Engineer: The target is a bacterial DUF366 family protein: MMHTYFHETAETYDGRQLSSLWAFRRFGLQGDSIVSFIGPCHVTREALVDLADAREGAVIYSRKMLHFIVEHFELDLEKAVLRQRLLTVIVQEVITGRARVRLARDGDDLYYEGRKLSVSIATLSPVSSLIHLGLNIDARGTPVPAAGLLDLGFNEADIPSLAKHVMQAYAQEMASVYLARCKVRGVN

The starting minibinder is: RSISDLPEDTYDDIEDFFKEIHAHFRALGDPAGAAIAGLGFFDALGIAAKYMGKDEDEAADELYAFMAANPELYSGYSDEMLEDLIRLFRKVVR

Modelled complex:
């Protein structure tokens, strides 16, 4: 069973949260988890996982973002990338259902009217697969043209319920995949 | 006390035990076994958290009862893994 948790205290995402056992250490979540929180995004060169971004001296910055950190205790990068894209689609479904807007998806990226709404990475730790997905809330002051949830018509008061909806939908999808496996044939 | 209050070396030991789980089941070609063993380890940590700073022997009694009631979670563990689990469990309760 996948744990869901929305952390009420603002926290800057700096890439260090994308590490093994983070949700377990911070919140005592005992198993696969999806955690959400709100805060700036400031990922320095030293913390970048994408080698191309690191070589270019890139810094990922956003003044206010809705973050999701997912940890699955399985070591399969392709499966993690597939799950990352499934999470992206779930986010797209939830947002468009609530705000009646159109989003374009290109892999793990979401766009509103040609402006980037999201960032995401999937990777492995020594003991788990990890996904970060961030949605701009307030896109002002980003290094590239960007859209945020406020541009889509969300109020800041809507963001916690949006986060909980996404997390519950993702957790339900994972439970459904597990159940489908069990119903195919008997085990042990 | 809570899991968030554990010393850094105890978190390291917890991560090392997950590495031990993955190594064991990789050698067997059984990734599903690793996931099941991971669930068993997390359940053991949940019991340990309930008893943090309390009687270790009562904690161990509850763990043994849980393992006896849920053998499928631990049937893939080697004897060494079970010994390491119990040792780490008691360390967390301390």
């Amino acid at each position: 069973m996948m744990h869901t948790y929305f952390h009420e205290t603002a926290e800057t995402y700096d890439g260090r949260q994308l590490s093994s056992l983070w949700a377990f250490r911070r919140f005592g979540l005992q198993g696969d988890s999806i955690v959400s929180f709100i805060g700036p995004c400031h990922v320095t060169r030293e913390a970048l996982v994408d080698l191309a971004d690191a070589r270019e001296g890139a810094v990922i910055y956003s003044r206010k973002m809705l973050h999701f950190i997912v940890e699955h205790f399985e070591l399969d990068l392709e499966k993690a990338v597939l799950r990352q894209r499934l999470l992206t689609v779930i986010v797209q479904e939830v947002i468009t259902g609530r705000a009646r807007v159109r989003l374009a998806r290109d892999g793990d990226d979401l766009y509103y009217e040609g402006r980037k709404l999201s960032v995401s990475i999937a990777t492995l730790s020594p003991v788990s697969s990890l996904i970060h997905l961030g949605l701009n809330i307030d896109a002002r002051g980003t290094p590239v043209p960007a859209a945020g949830l406020l541009d889509l018509g969300f109020n800041e008061a809507d963001i916690p319920s949006l986060a909980k909806h996404v997390m519950q939908a993702y957790a339900q999808e994972m439970a459904s995949v597990y159940l489908a496996r069990c119903k195919v044939r008997g085990v042990n | 006390r809570s899991i968030s209050d554990l010393p850094e070396d105890t978190y390291d030991d917890i991560e090392d035990f997950f590495k031990e789980i993955h190594a064991h089941f990789r050698a067997l070609g059984d990734p599903a076994g690793a996931a099941i063993a991971g669930l068993g380890f997390f359940d053991a940590l949940g019991i340990a958290a309930k008893y943090m700073g309390k009687d270790e022997d009562e904690a161990a009694d509850e763990l043994y009862a849980f393992m006896a009631a849920n053998p499928e979670l631990y049937s893939g563990y080697s004897d060494e893994m079970l010994e390491d689990l119990i040792r780490l469990f008691r360390k967390v309760v301390r």

Analyst: The structures and the effect of every mutation are computed predictions, not measurements.

Engineer: What does Y11Q do in the binder's first helix?

Analyst: Predicted affinity falls. Tyr11 lies against the target's Phe24 and Arg25 and hydrogen-bonds to the Arg25 backbone. The glutamine candidate can't be placed reliably, so its contacts are unknown, but it probably misses the broad surface of the ring.

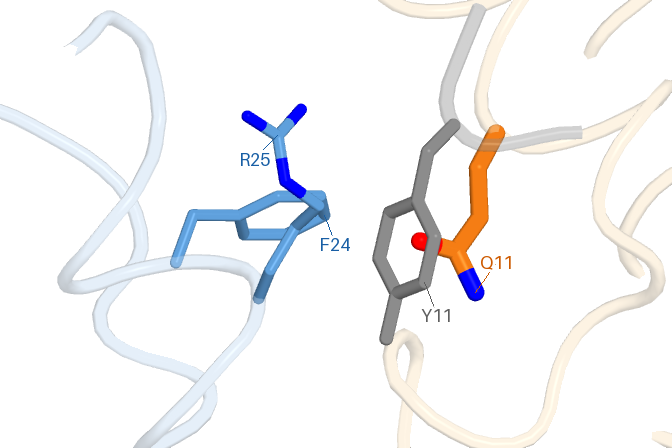
Y11Q beside target Phe24 and Arg25, with the old side chain gray, the new one orange and target residues blue. Each close-up shows one of several predicted models, with close polar atoms joined by dashes; the description keeps to bonds found in a majority of the models.

Engineer: And E8W with E15W, both on that helix?

Analyst: That pair brings a large decrease in predicted affinity. Glu8 forms a salt bridge with target Arg25, while Glu15 hydrogen-bonds to target Ser20 and touches Leu21. The new pose is uncertain. Bulky, uncharged tryptophans likely suit these polar contacts poorly, though neither mutation can be blamed alone.

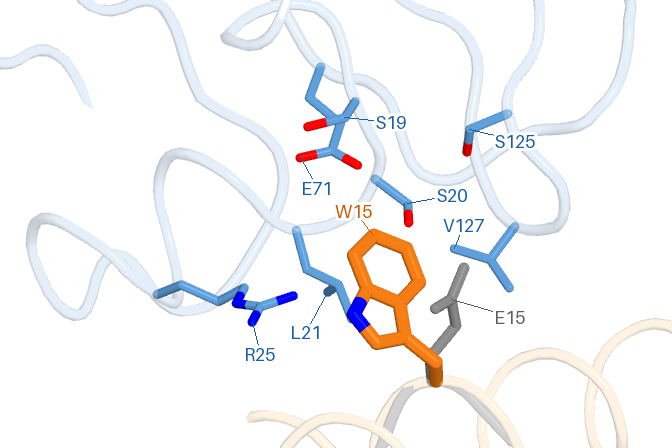
E15W laid onto the earlier pose, near target Ser20, Leu21 and Val127.

Engineer: What about F42K with G46S, in the second helix?

Analyst: Predicted affinity falls sharply. Phe42 nestles among the target's Phe24, Gln30, Gly31 and Phe73, whereas Gly46 only grazes Gln30. No dependable arrangement emerges for this candidate. Burying a charged lysine between aromatic rings is plausibly costly, but the serine may contribute too.

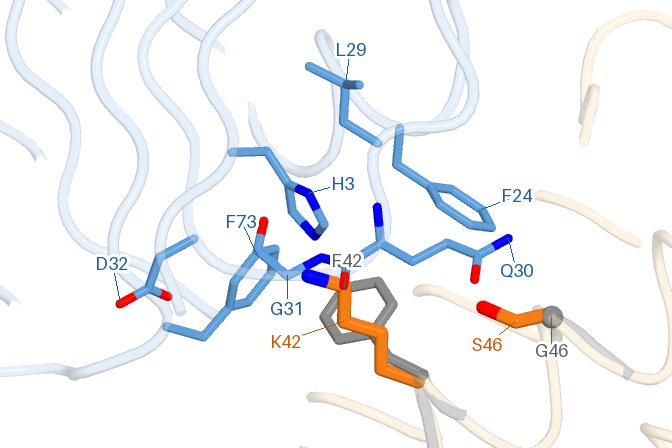
F42K and G46S laid onto the earlier pose, with target Phe24, Gln30, Gly31 and Phe73.

Engineer: How does E8L with R26V fare in the first helix?

Analyst: It lowers predicted affinity. Leucine cannot make Glu8's salt bridge to target Arg25, and the binder's Arg26 has no consistent target contact to lose. That suggests the bridge matters, although the pose is unresolved and valine could also unsettle the helix.

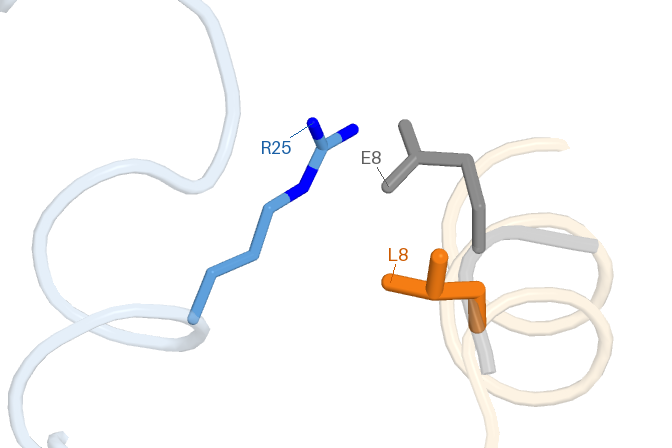
E8L next to target Arg25.

Engineer: What happens with S4T, in the binder's opening loop?

Analyst: Predicted affinity rises substantially, and this becomes the working design. Ser4 only brushes the target's Arg25 and Arg26, while Thr4 rests against its Phe27. Threonine keeps the hydroxyl and adds a methyl group, which probably gives the loop a small nonpolar foothold.

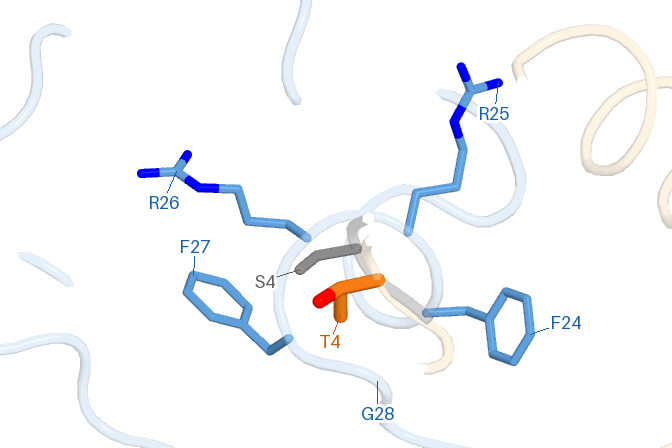
S4T beside target Arg25, Arg26 and Phe27.

Engineer: With Thr4 in place, what does F18L do in the first helix?

Analyst: Predicted affinity increases, so Leu18 joins the working design. It meets the same target residues as the phenylalanine: Leu21, Phe73 and Val127. The contacts alone don't explain the gain, though a smaller side chain may fit this hydrophobic patch more comfortably.

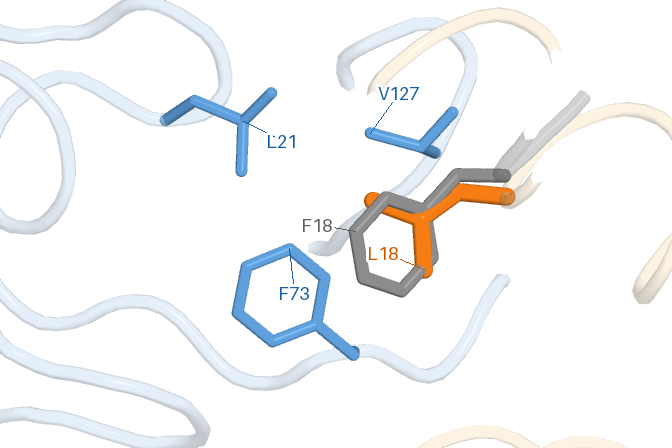
F18L among target Leu21, Phe73 and Val127.

Engineer: And I3F, back in the opening loop?

Analyst: Predicted affinity decreases. Phe3 keeps isoleucine's contacts with target Phe24 and Gly28 and also reaches Gln30, but the backbone of binder Gly46 loses its hydrogen bond to that glutamine. The ring may gain its extra contact by disturbing a more useful one.

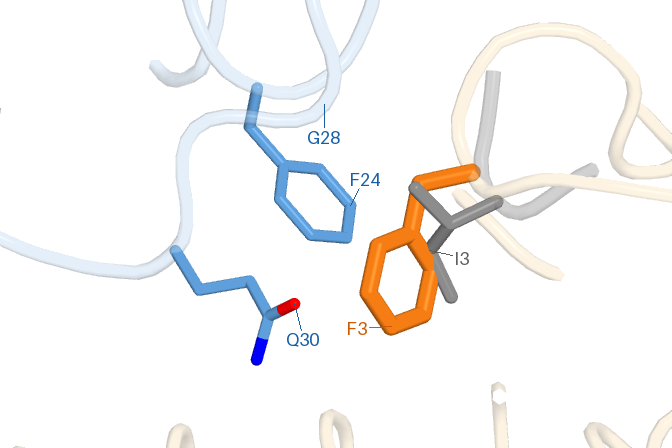
I3F with target Phe24, Gly28 and Gln30.

Engineer: What comes of E15Y, in the first helix?

Analyst: A fall in predicted affinity. In the working design, Glu15 hydrogen-bonds to target Ser20 and touches Leu21 and Val127. Tyrosine retains the nonpolar contacts but drops the hydrogen bond. It also reaches target Pro126, which binder Lys19 stops touching, so the exchange looks unprofitable.

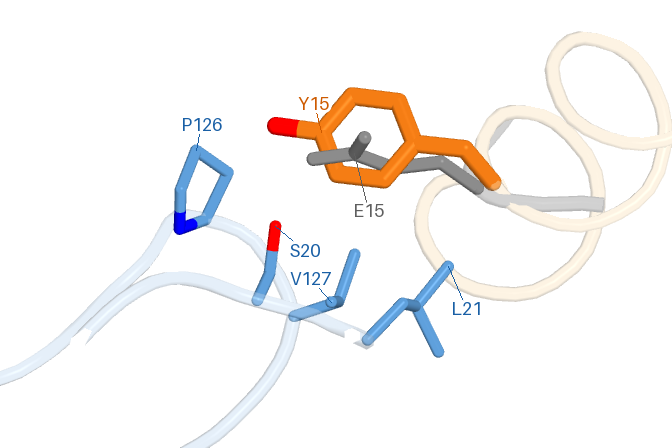
E15Y near target Ser20, Leu21, Pro126 and Val127.

Engineer: How about the neighbouring position, with I14L?

Analyst: Predicted affinity falls. Both isomers touch target Phe24, but with leucine present, binder Phe42 loses its contact with that residue. Moving the side chain's branch point may upset how the two helices share Phe24.

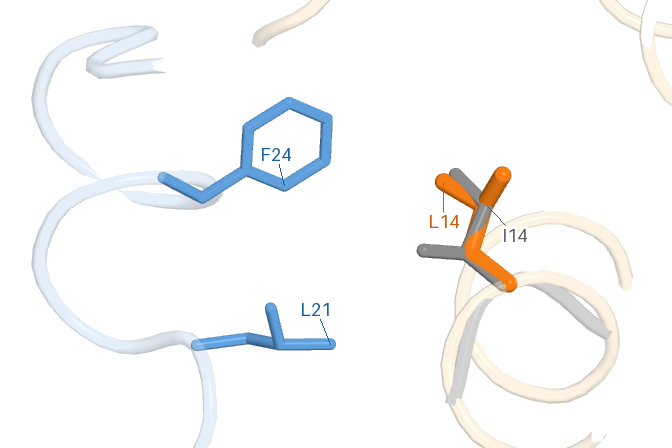
I14L beside target Leu21 and Phe24.

Engineer: What does E15L give?

Analyst: Lower predicted affinity than the working design. Leucine still lies against target Leu21 and Val127, but its side chain cannot hydrogen-bond to Ser20. With no contacts lost elsewhere, this points fairly directly to the value of glutamate's polar tip.

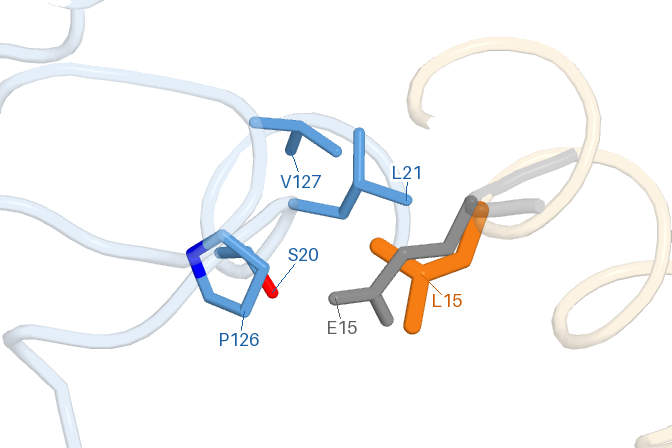
E15L with target Ser20, Leu21 and Val127.

Engineer: And I3K in the loop?

Analyst: Predicted affinity decreases steeply. Ile3 sits against target Phe24 and Gly28, whereas lysine finds no lasting partner. Binder Thr4 also parts from target Phe27, and binder Leu18 from target Leu21. A nonpolar residue here seems to help seat more than just the loop.

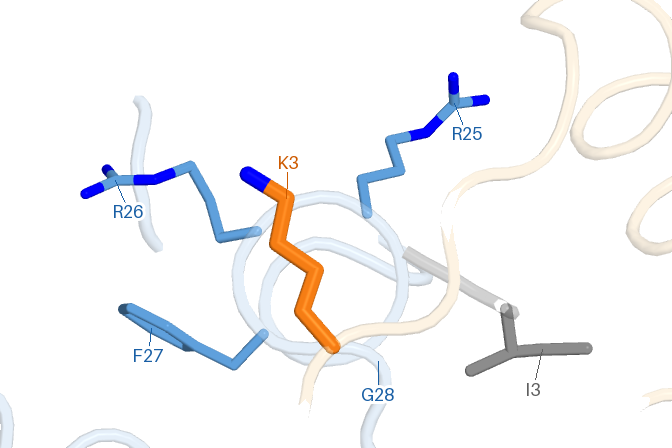
I3K with the old binder laid onto the new pose, near target Arg25, Arg26, Phe27 and Gly28.

Engineer: How does the E15V candidate compare?

Analyst: Its predicted affinity falls. Valine touches target Leu21 but gives up Val127 and the Ser20 hydrogen bond, and binder Phe42 comes away from target Phe24. Tyrosine, leucine and valine all lack the bond to Ser20, which is the likeliest shared reason to keep Glu15.

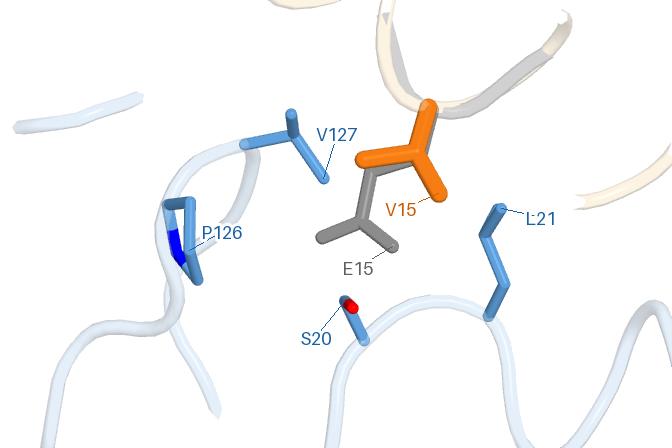
E15V near target Ser20, Leu21 and Val127.

Engineer: What about Y11D, a turn earlier on that helix?

Analyst: There is a large fall in predicted affinity. Tyr11 covers target Phe24 and Arg25, and with aspartate the binder has no trustworthy placement. An acid might seem a natural partner for arginine, but this result and Y11Q both suggest that the site prefers a broad ring to a smaller polar group.

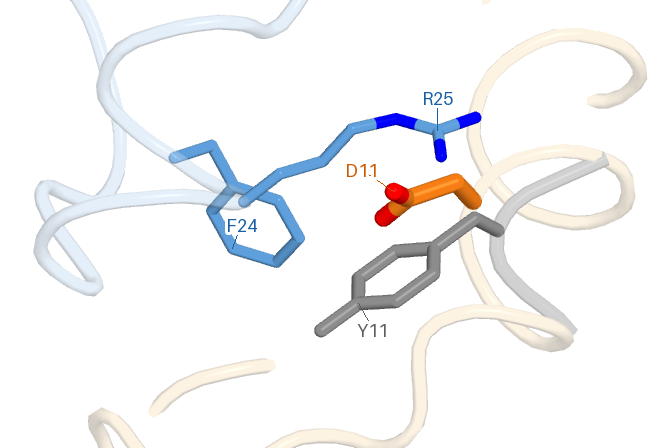
Y11D laid onto the earlier pose, beside target Phe24 and Arg25.

Engineer: What do F42I and L45A do together in the second helix?

Analyst: Predicted affinity decreases greatly. Phe42 and Leu45 both press against target Phe24, and Phe42 also spans Gln30, Gly31 and Phe73. The new contacts can't be read with confidence. Both replacements are nonpolar but smaller, so lost bulk is a reasonable explanation, with each mutation's share unknown.

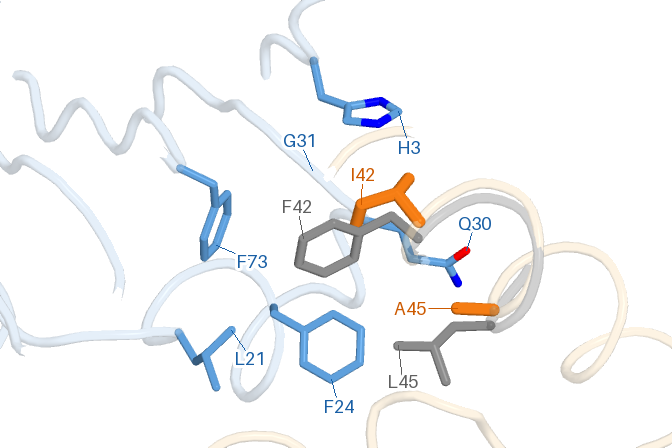
F42I and L45A laid onto the earlier pose, with target Phe24, Gln30, Gly31 and Phe73.

Engineer: And H22Y, further along the first helix?

Analyst: Predicted affinity falls. Like histidine, tyrosine touches target Leu75 and Val127 and hydrogen-bonds to the Val127 backbone, and it adds bonds to the backbones of Phe73 and Glu74. However, binder Glu15, Lys19 and Phe42 lose their contacts with target Leu21, Pro126 and Phe24, respectively. The longer side chain may gain locally while nudging the rest out of place.

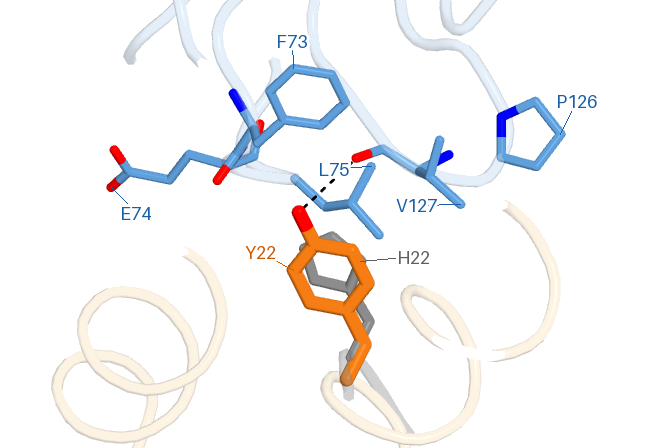
H22Y among target Phe73, Glu74, Leu75 and Val127.

Engineer: What happens with I3L in the loop plus A35R in the second helix?

Analyst: Predicted affinity rises, and both enter the working design. Leu3 stays on target Phe24 and trades Gly28 for Gln30. Arg35 touches target Glu74, as alanine does, and might complement its charge, but it also lies near the target's positive Arg181. Binder Gly46 loses its backbone hydrogen bond to Gln30, as with I3F, so that bond appears dispensable. These mixed changes don't clearly explain the gain or credit either mutation.

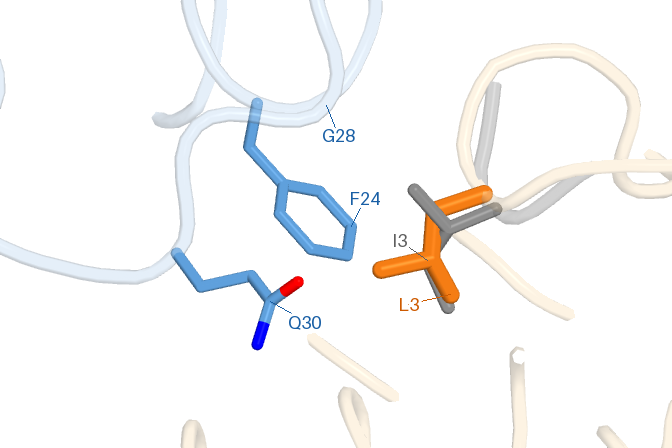
I3L with target Phe24, Gly28 and Gln30.

Engineer: From there, what does L18I do in the first helix?

Analyst: Predicted affinity is essentially unchanged, so the working design keeps Leu18. Isoleucine meets the same target residues, Leu21, Phe73 and Val127. Binder Lys19 shifts from target Pro126 to Val127, while binder Arg35 and Phe42 leave target Glu74 and Leu21, respectively. The patch appears to tolerate either isomer.

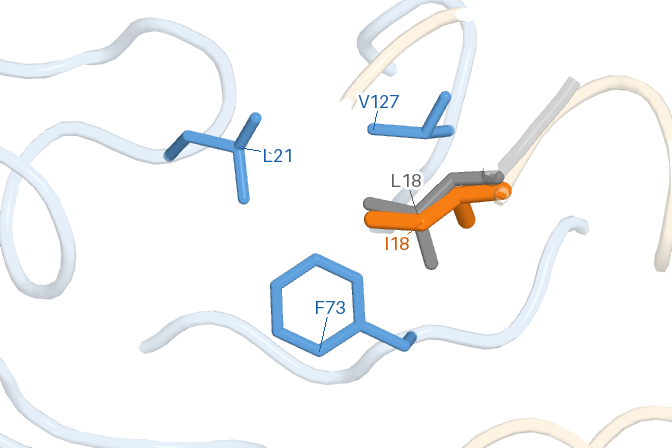
L18I among target Leu21, Phe73 and Val127.

Engineer: Which candidate ranks highest overall?

Analyst: The one carrying I3L, S4T, F18L and A35R. Its predicted affinity is far above that of the start, and its interface is modelled with confidence. Its sequence is: RSLTDLPEDTYDDIEDFLKEIHAHFRALGDPAGARIAGLGFFDALGIAAKYMGKDEDEAADELYAFMAANPELYSGYSDEMLEDLIRLFRKVVR

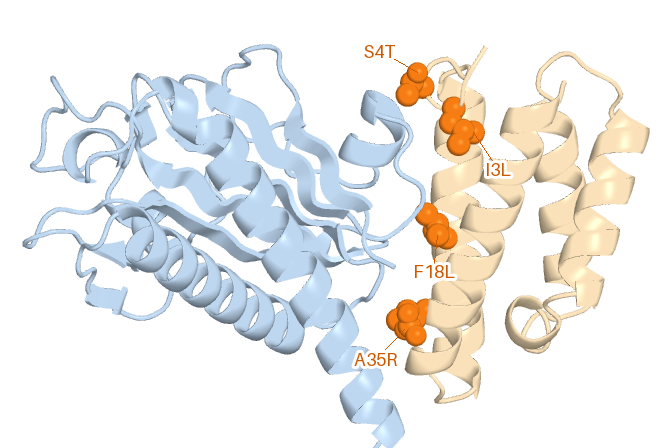
The final complex, with the target pale blue, the binder pale orange and side chains that differ from the start as orange spheres.

Engineer: So what does this target want from a binder?

Analyst: The predictions favor closely fitted nonpolar side chains around target Phe24, supplied by binder Leu3, Tyr11, Ile14, Phe42 and Leu45. They also favor threonine at position 4, against target Arg25 and Phe27, and leucine or isoleucine over phenylalanine at 18. Around that core, the preferred designs keep their polar links: binder Glu8 to target Arg25, Glu15 to target Ser20, and His22 to the target's Val127 backbone. Arg35 is supported only in company with Leu3.

The predictions argue against lysine or phenylalanine at binder position 3, smaller polar residues at 11, leucine at 14, and giving up the hydrogen bond at 15. Both pairs that replace Phe42 also fare badly. Larger rings at 3, 15 and 22 reach new partners yet lower predicted affinity, so an added contact is best judged alongside what the rest of the binder loses.